# Mutating a nanobody against a Roseofilum DUF732 protein

The target was a DUF732 domain-containing protein from Roseofilum.

Target sequence: MNQSVSFDDFLPTLLTPVESQAYQAIGQEQALELGQQTCSALNSGQTLEEHVRNVAQQLVSDGITEEQAQAIGGLSGKVIVAAVATLCPQHTTQLQQLELPLR

Starting nanobody: EVQLVESGGGLVQAGGSLRLSCAASGFTLRPLNMYWYRQAPGKEREWVAAINIFGGTTYADSVKGRFTISRDNSKNTVYLQMNSLKPEDTAVYYCNVIAFDEDLNLRRYWGQGTQVTVSS

This is the structural model for those sequences.
Amino acid sequence: MNQSVSFDDFLPTLLTPVESQAYQAIGQEQALELGQQTCSALNSGQTLEEHVRNVAQQLVSDGITEEQAQAIGGLSGKVIVAAVATLCPQHTTQLQQLELPLR
Amino acid sequence: EVQLVESGGGLVQAGGSLRLSCAASGFTLRPLNMYWYRQAPGKEREWVAAINIFGGTTYADSVKGRFTISRDNSKNTVYLQMNSLKPEDTAVYYCNVIAFDEDLNLRRYWGQGTQVTVSS
């Protein structure tokens, strides 16, 4: 029987080394919460493009370096993809907006 | 019906090269991540290489610099280019993918494997 793939199992497979360091710093619980927020936003009718912009605004805060912002931004994009793929797959057609080759 | 079919295995002398292919068919949506694993006689199956949907690649330490994973999305095929082969690379090589089933659940799928034998 084929094993299902959870958010916690899938997300790490998408990360670069720098994004993996950022992931370990925020932790599994925080990443899952962001993923659940992604699905809630999409379920409420927000487009993926709108949600990506909102997440980017959350990440831009006082005191982070450009390097930190790039790592967090990359991680956040991967969290969004993993959340759609594992938590709310009814929205997978919107992943094409991120240039992902799903078809 | 969903299938993963490996090919390209065979007998090769140490120092030689082989290219493995794994064609994925029958999936509603294109597989997301694609992997190679191997299992030598008397050993547990071990991960060899991975390529994710973003094109990111990772390798086991034992094959870094010698093996290259790649994918051709137009053919739903993952490849493993194996160079500088050693007798310890002798194993059955398995294709593995993460892909959606027809109910949109994300699952792992395994191929049947292809034998690679490296003679000294």
């Amino acid at each position: 029987m084929n094993q299902s793939v959870s958010f916690d199992d899938f997300l790490p497979t998408l990360l670069t080394p720098v994004e993996s360091q950022a992931y370990q710093a925020i932790g599994q619980e925080q990443a899952l919460e962001l993923g659940q927020q992604t699905c809630s936003a999409l379920n409420s009718g927000q487009t993926l493009e709108e949600h990506v912009r909102n997440v980017a605004q959350q990440l831009v805060s006082d005191g982070i370096t450009e390097e930190q912002a790039q790592a967090i931004g990359g991680l956040s994009g991967k969290v969004i993809v993993a959340a759609v793929a594992t938590l709310c797959p009814q929205h997978t057609t919107q992943l094409q907006q991120l240039e992902l080759p799903l078809r | 019906e969903v299938q993963l079919v490996e090919s390209g295995g065979g007998l090769v002398q140490a120092g030689g090269s082989l290219r493995l292919s794994c064609a994925a068919s029958g999936f509603t949506l294109r597989p997301l991540n694609m992997y190679w694993y191997r299992q030598a006689p008397g050993k547990e199956r071990e991960w060899v290489a991975a390529i994710n949907i973003f094109g990111g690649t990772t390798y086991a330490d034992s094959v870094k610099g010698r093996f290259t994973i790649s994918r051709d999305n137009s053919k739903n095929t993952v490849y493993l280019q194996m160079n500088s082969l050693k007798p310890e690379d002798t194993a059955v090589y398995y294709c593995n993918v993460i892909a959606f089933d027809e109910d949109l659940n994300l699952r792992r799928y395994w191929g049947q494997g292809t034998q690679v034998t490296v003679s000294s």

Every structure and every change in binding described here was computed, not measured.

## Step 1: Phe54→Lys

We began in the nanobody's CDR2, where Phe54, lying against the target's Leu14, Lys78 and Leu100, became lysine. The result was a large predicted loss, so the starting design remained our template. The variant could not be placed on the target with confidence. A positive charge was probably a poor match for two leucines and another lysine, and the broad face of the ring was gone too.

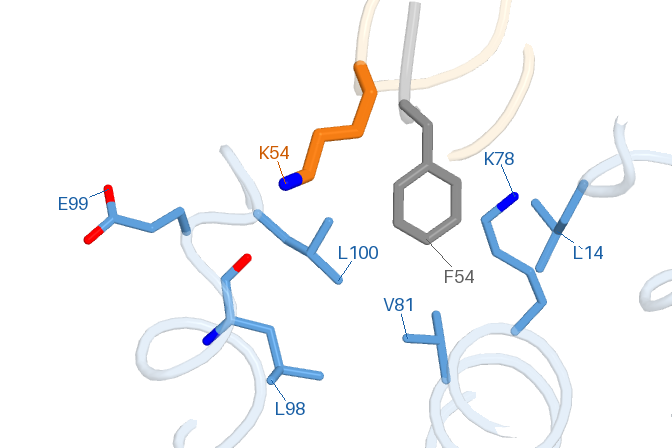
Phe54→Lys laid onto the template's pose, with the old side chain gray, the new one orange, and target residues including Leu14, Lys78 and Leu100 blue. Throughout, dashed lines are the polar contacts of just the one model drawn; the text counts only contacts that most of the models share.

## Step 2: Phe100→Gly

Over in CDR3, Phe100 rested on the target's Ala85 and Thr92, and this mutation made it glycine. It was computed to be strongly unfavorable and was dropped. No reliable model of the complex emerged. Glycine has no side chain, so it presumably left that helical surface uncovered, and it may also have loosened the loop.

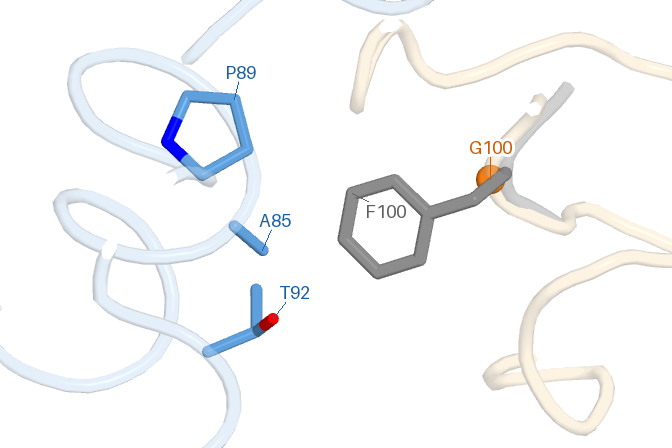
Phe100→Gly laid onto the template's pose, beside target Ala85, Pro89 and Thr92.

## Step 3: Ile53→Phe and Leu106→Met

Here two mutations came together. Ile53 in CDR2 touched the target's Leu14 and Leu100, while Leu106 in CDR3 lay against target Val5 and Phe10 and shared a backbone hydrogen bond with Val5. The predicted effect was negative, and the template stood. With no trustworthy placement and two changes at once, we could not say whether the bulkier ring or the more flexible methionine was responsible.

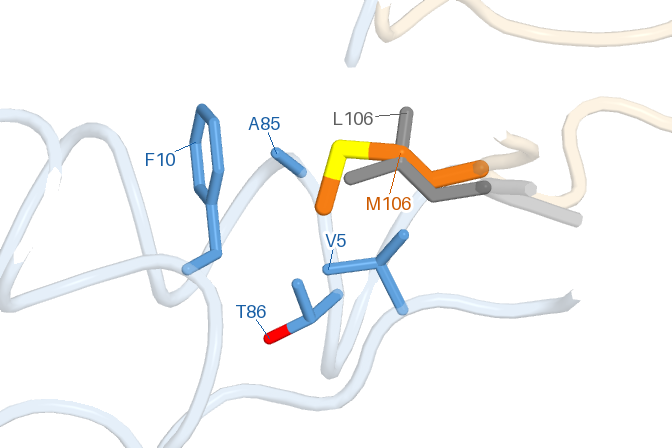
Leu106→Met with target Val5, Phe10, Ala85 and Thr86.

## Step 4: Ile53→Trp and Phe100→Gly

Ile53, the neighbor of target Leu14 and Leu100, now became tryptophan, and Phe100, on target Ala85 and Thr92, again became glycine. The pair was predicted to be very damaging and was set aside. How this variant would sit was uncertain. Since the glycine alone had already brought a large predicted loss, we learned little about tryptophan.

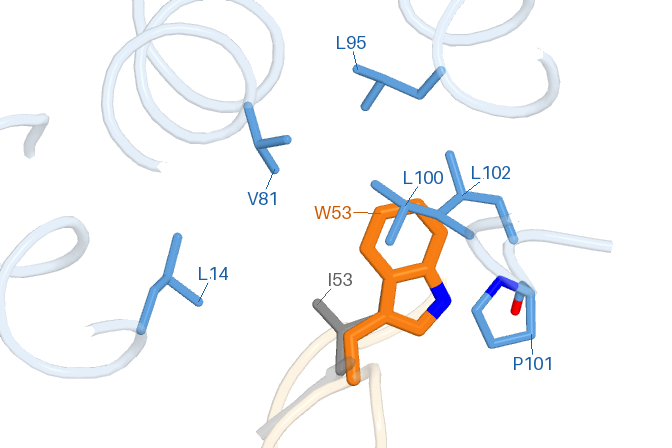
Ile53→Trp laid onto the template's pose, near target Leu14, Val81 and Leu100.

## Step 5: Leu106→Phe

Next, phenylalanine replaced Leu106, whose side chain met the target's Val5 and Phe10. The modelled interaction got much weaker, and leucine stayed. There was no dependable pose to inspect, but shape is a plausible explanation. With its backbone hydrogen-bonded to the target, this residue may have had little freedom to make room for a different side chain, even a hydrophobic one.

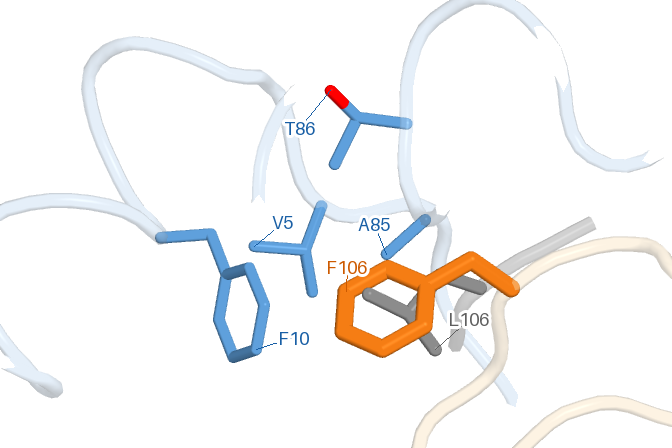
Leu106→Phe among target Val5, Phe10, Ala85 and Thr86.

## Step 6: Ile53→Leu

This step swapped Ile53, against target Leu14 and Leu100, for its isomer leucine. That gave a predicted gain, and the variant became the template. Leu53 touched the same target leucines, while the nanobody's Arg30 lost its packing against target Pro101. Moving the side chain's branch point may have eased the fit, but the contacts did not explain the gain.

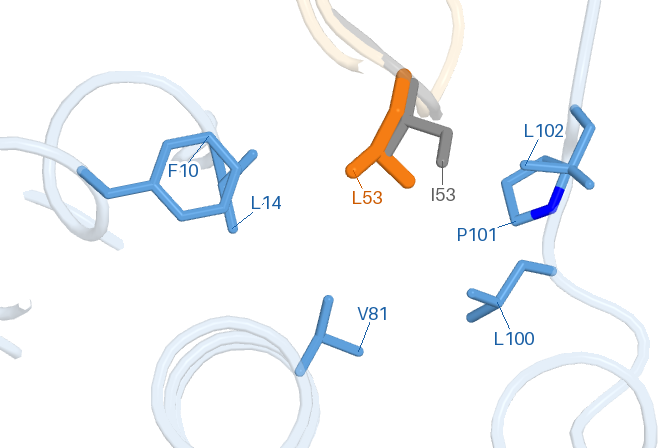
Ile53→Leu with target residues including Leu14, Leu100 and Pro101.

## Step 7: Ile98→Trp

Ile98, near the start of CDR3, shared the target's Val5 and Phe10 with the nanobody's Leu106. Changing it to tryptophan was computed to be highly unfavorable, so the template kept isoleucine. The variant found no convincing position on the target. The large indole ring probably needed more space than this already occupied patch could offer.

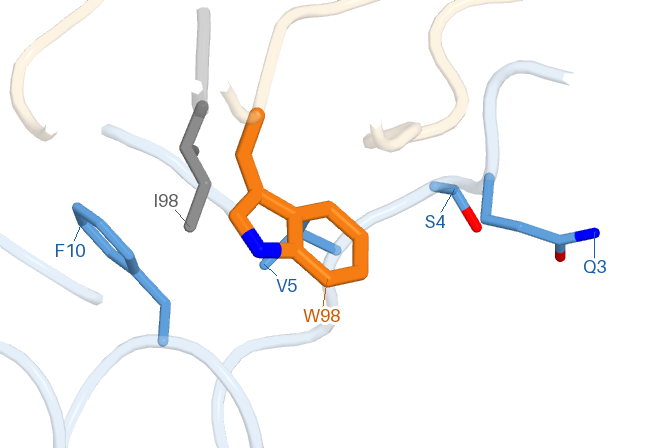
Ile98→Trp laid onto the template's pose, beside target Gln3, Ser4, Val5 and Phe10.

## Step 8: Arg30→Tyr and Phe54→Met

In this template, Arg30 of CDR1 only grazed target Leu102, whereas Phe54 sat among target Leu14, Lys78, Val81 and Leu100. Replacing them with tyrosine and methionine produced a large predicted loss, and neither was kept. The complex was too uncertain to show new contacts. Losing the ring at position 54 was a reasonable suspect, although the tyrosine could have contributed.

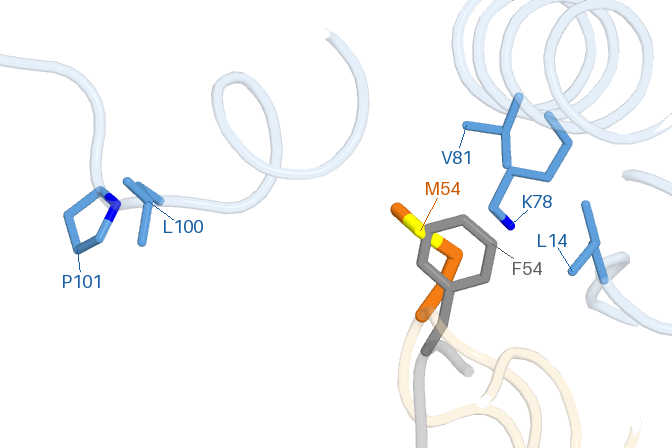
Phe54→Met with target Leu14, Lys78, Val81, Leu100 and Pro101.

## Step 9: Leu104→Gly and Arg107→Val

Both of these mutations shortened CDR3 residues: Leu104, which leaned on target Pro89, and Arg107, which lay along target Asn2. The modelled interaction got weaker, and we stayed with the template. Val107 still reached Asn2, but Gly104 hardly met Pro89. The missing nonpolar cover over the proline may have been the cost, though neither mutation was tried alone.

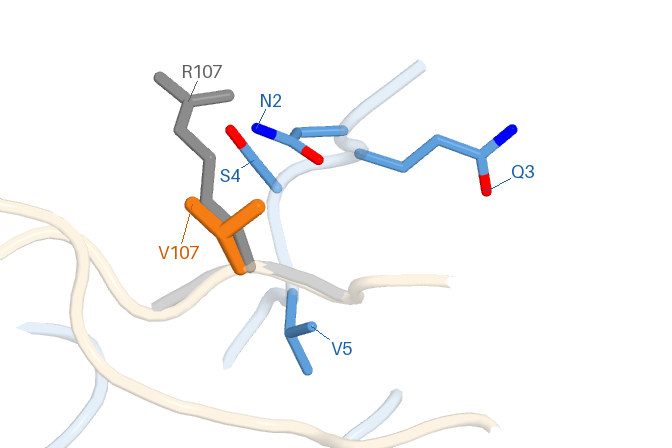
Arg107→Val alongside target Asn2, Gln3, Ser4 and Val5.

## Step 10: Asn105→Val

Asn105, also in CDR3, had no consistent contact with the target, and here it became valine. The predicted effect was strongly positive, and Val105 joined Leu53 in the template. The valine merely brushed target Ser4, which seemed too little to account for so large a change. One possibility is that valine, which favors extended backbones, steadied the neighboring stretch of CDR3 that paired with the target's Gln3 and Val5.

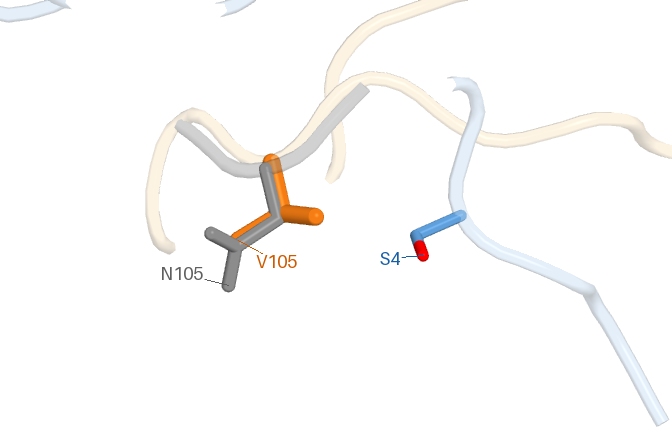
Asn105→Val next to target Ser4.

## Step 11: Leu53→Tyr and Phe100→Leu

This pair added a ring at one position and removed one at another. Leu53 was now touching target Leu14, and Phe100 still covered target Ala85 and Thr92. The combination was predicted to be tolerated, with essentially no change, so the template was retained. Tyr53 lay against target Val81 and Leu100, and the nanobody's new Leu100 kept only Thr92. Elsewhere, nanobody Leu29 picked up target Gln96, and Leu106 picked up target Thr86. Both mutations may have been harmless, or their effects may have cancelled.

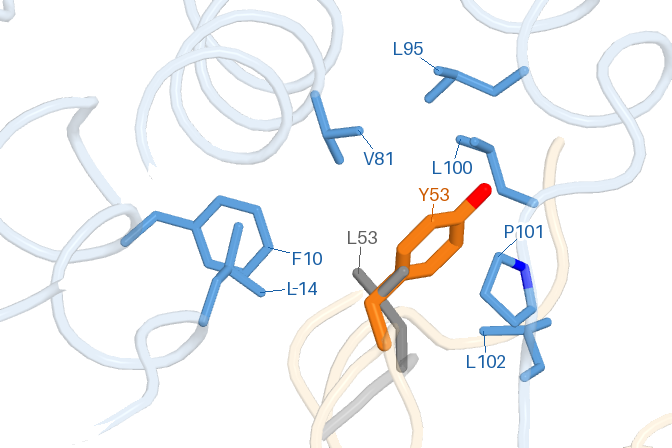
Leu53→Tyr with target residues including Leu14, Val81 and Leu100.

## Step 12: Phe54→Leu

We returned to Phe54, set among target Leu14, Lys78, Val81 and Leu100, this time with leucine as the replacement. A large predicted loss followed, and phenylalanine stayed. Leu54 kept the other partners but no longer reached Val81. Hydrophobicity alone was apparently insufficient, and the site seemed to need the size and flat shape of the ring.

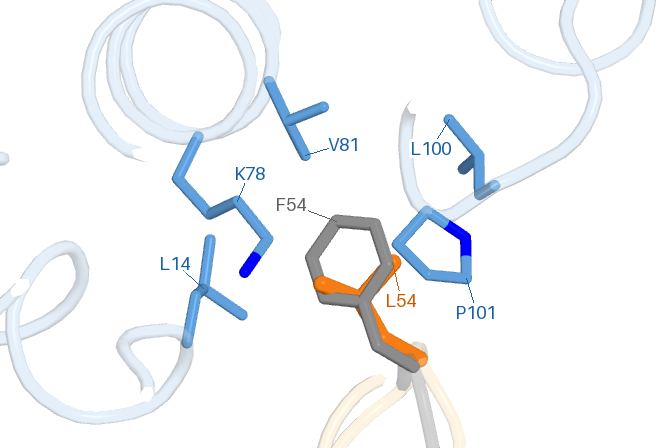
Phe54→Leu among target Leu14, Lys78, Val81, Leu100 and Pro101.

## Step 13: Phe54→Val

Valine was then tried in place of Phe54, facing the same target Leu14, Lys78, Val81 and Leu100. It was predicted to be severely damaging and was discarded. Val54 made no lasting contact with the target, most likely because it was too short to reach the surface the ring had covered.

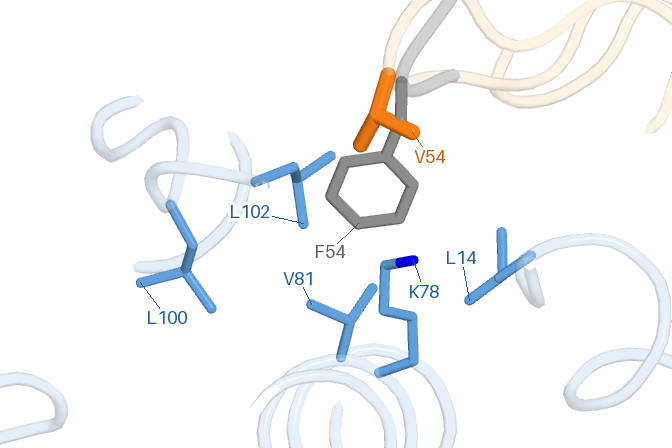
Phe54→Val with target Leu14, Lys78, Val81, Leu100 and Leu102.

## Step 14: Leu29→Phe and Arg108→Tyr

Leu29 in CDR1 only skimmed target Thr92 and Gln96, and Arg108 in CDR3 met target Gln3 through a backbone hydrogen bond. Making both aromatic was computed to be favorable, and both mutations entered the template. Phe29 settled against target Thr92, Leu102 and Arg103. Tyr108 preserved the backbone bond and added packing against target Gln3 and Val5. The nanobody's Arg30 also regained its contact with target Pro101, including a hydrogen bond to that residue's backbone. The rings plausibly covered underused surface, but the credit belonged to the pair.

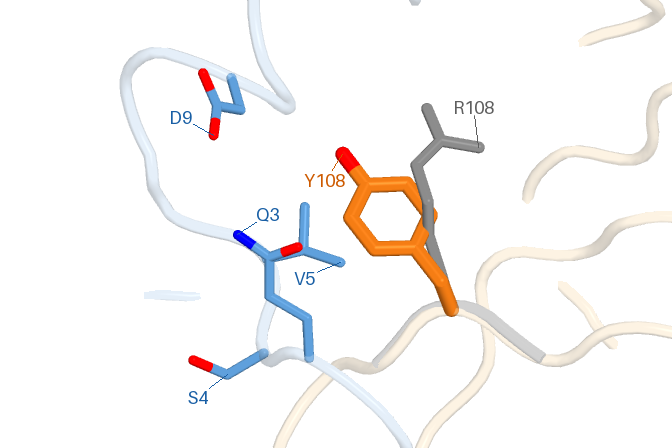
Arg108→Tyr beside target Gln3, Ser4, Val5 and Asp9.

## Step 15: Leu106→Met

Methionine now replaced Leu106 as a single mutation, at the position that touched target Val5 and Phe10 and paired with the Val5 backbone. The modelled interaction became far weaker, so the template was unchanged. Met106 kept those contacts and even reached target Ala85 and Thr86, while nanobody Val105 settled onto target Ser4. However, Tyr108 lost its backbone bond to target Gln3, Phe29 its packing on target Leu102, and Arg30 its packing on target Pro101. The longer side chain may have shifted the whole nanobody, gaining local contacts at the expense of others.

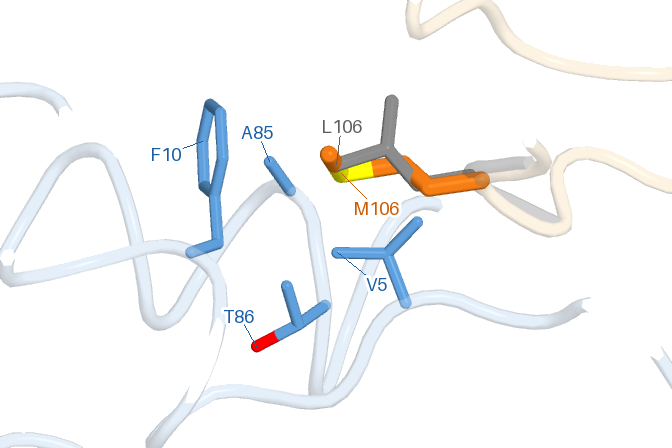
Leu106→Met beside target Val5, Phe10, Ala85 and Thr86.

## Step 16: Leu53→Ile

Leu53, in contact with target Leu14 and Leu100, was changed back to isoleucine. The predicted effect was about neutral, and the template kept leucine. Ile53 touched the same partners. Leucine's earlier advantage therefore seemed to depend on the rest of the design.

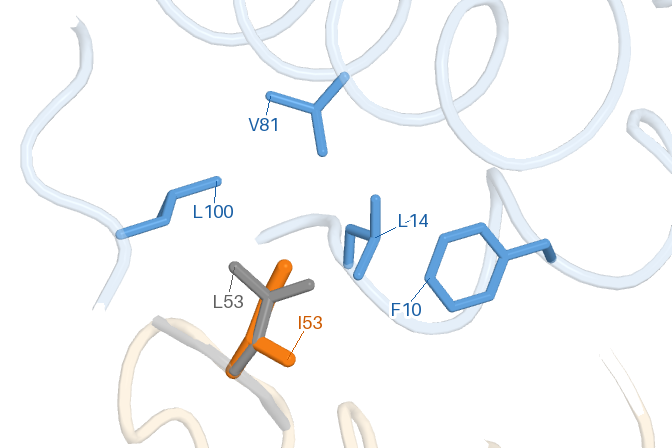
Leu53→Ile with target Phe10, Leu14, Val81 and Leu100.

## Step 17: Phe29→Ser and Leu104→Gly

Phe29, against target Thr92, Leu102 and Arg103, became serine, and Leu104, on target Pro89, became glycine. Together they were computed to be very unfavorable and were not adopted. Ser29 made only glancing contact with Leu102, as did Gly104 with Pro89. The nanobody's Arg30 lost both its packing against target Pro101 and its backbone bond with target Leu102. Phe29 may have helped hold CDR1 against the target's tail, although this step could not separate the two mutations.

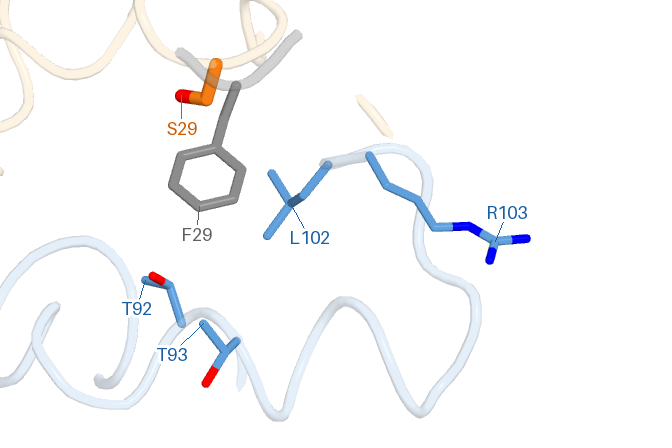
Phe29→Ser near target Thr92, Thr93, Leu102 and Arg103.

## The resulting design

The best design overall was the template from step 14, carrying Leu29→Phe, Ile53→Leu, Asn105→Val and Arg108→Tyr. It showed a large predicted gain over the start, and its interface was modelled with confidence.

Final nanobody: EVQLVESGGGLVQAGGSLRLSCAASGFTFRPLNMYWYRQAPGKEREWVAAINLFGGTTYADSVKGRFTISRDNSKNTVYLQMNSLKPEDTAVYYCNVIAFDEDLVLRYYWGQGTQVTVSS

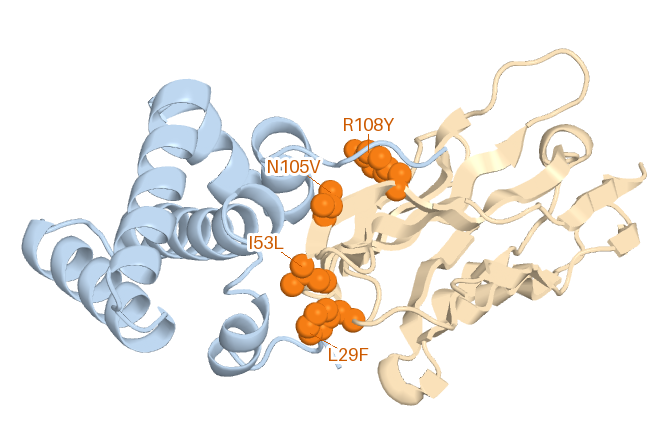
The whole final complex, with the target pale blue, the nanobody pale orange, and side chains that differ from the start as orange spheres.

## What this target wants from a binder

The predictions favored hydrophobic side chains of particular shapes at the core: Phe54 against target Leu14, Lys78, Val81 and Leu100, and the branched Ile98 and Leu106 against target Val5 and Phe10. They also favored a substantial nonpolar residue at nanobody position 100, over target Ala85 and Thr92, and probably Leu104 over target Pro89. Position 53 was more forgiving, accepting leucine, isoleucine or, alongside Phe100→Leu, tyrosine.

Around that core, the favored design held both ends of the target by backbone hydrogen bonds, from Leu106 and Tyr108 to target Val5 and Gln3, and from Arg30 to target Leu102. The predictions preferred valine to asparagine at position 105 despite its minimal contact, and they favored Phe29 and Tyr108 as a pair. The nanobody's Asn33 and Asn52 hydrogen-bonded to target Thr13, but neither was varied.

The predictions argued against a charged or smaller residue at position 54, tryptophan at 98, glycine at 100, and phenylalanine or methionine at 106. Glycine at 104 was also suspect, though it appeared only in pairs. Extra contacts at one position brought no predicted benefit when backbone pairing and packing were lost elsewhere.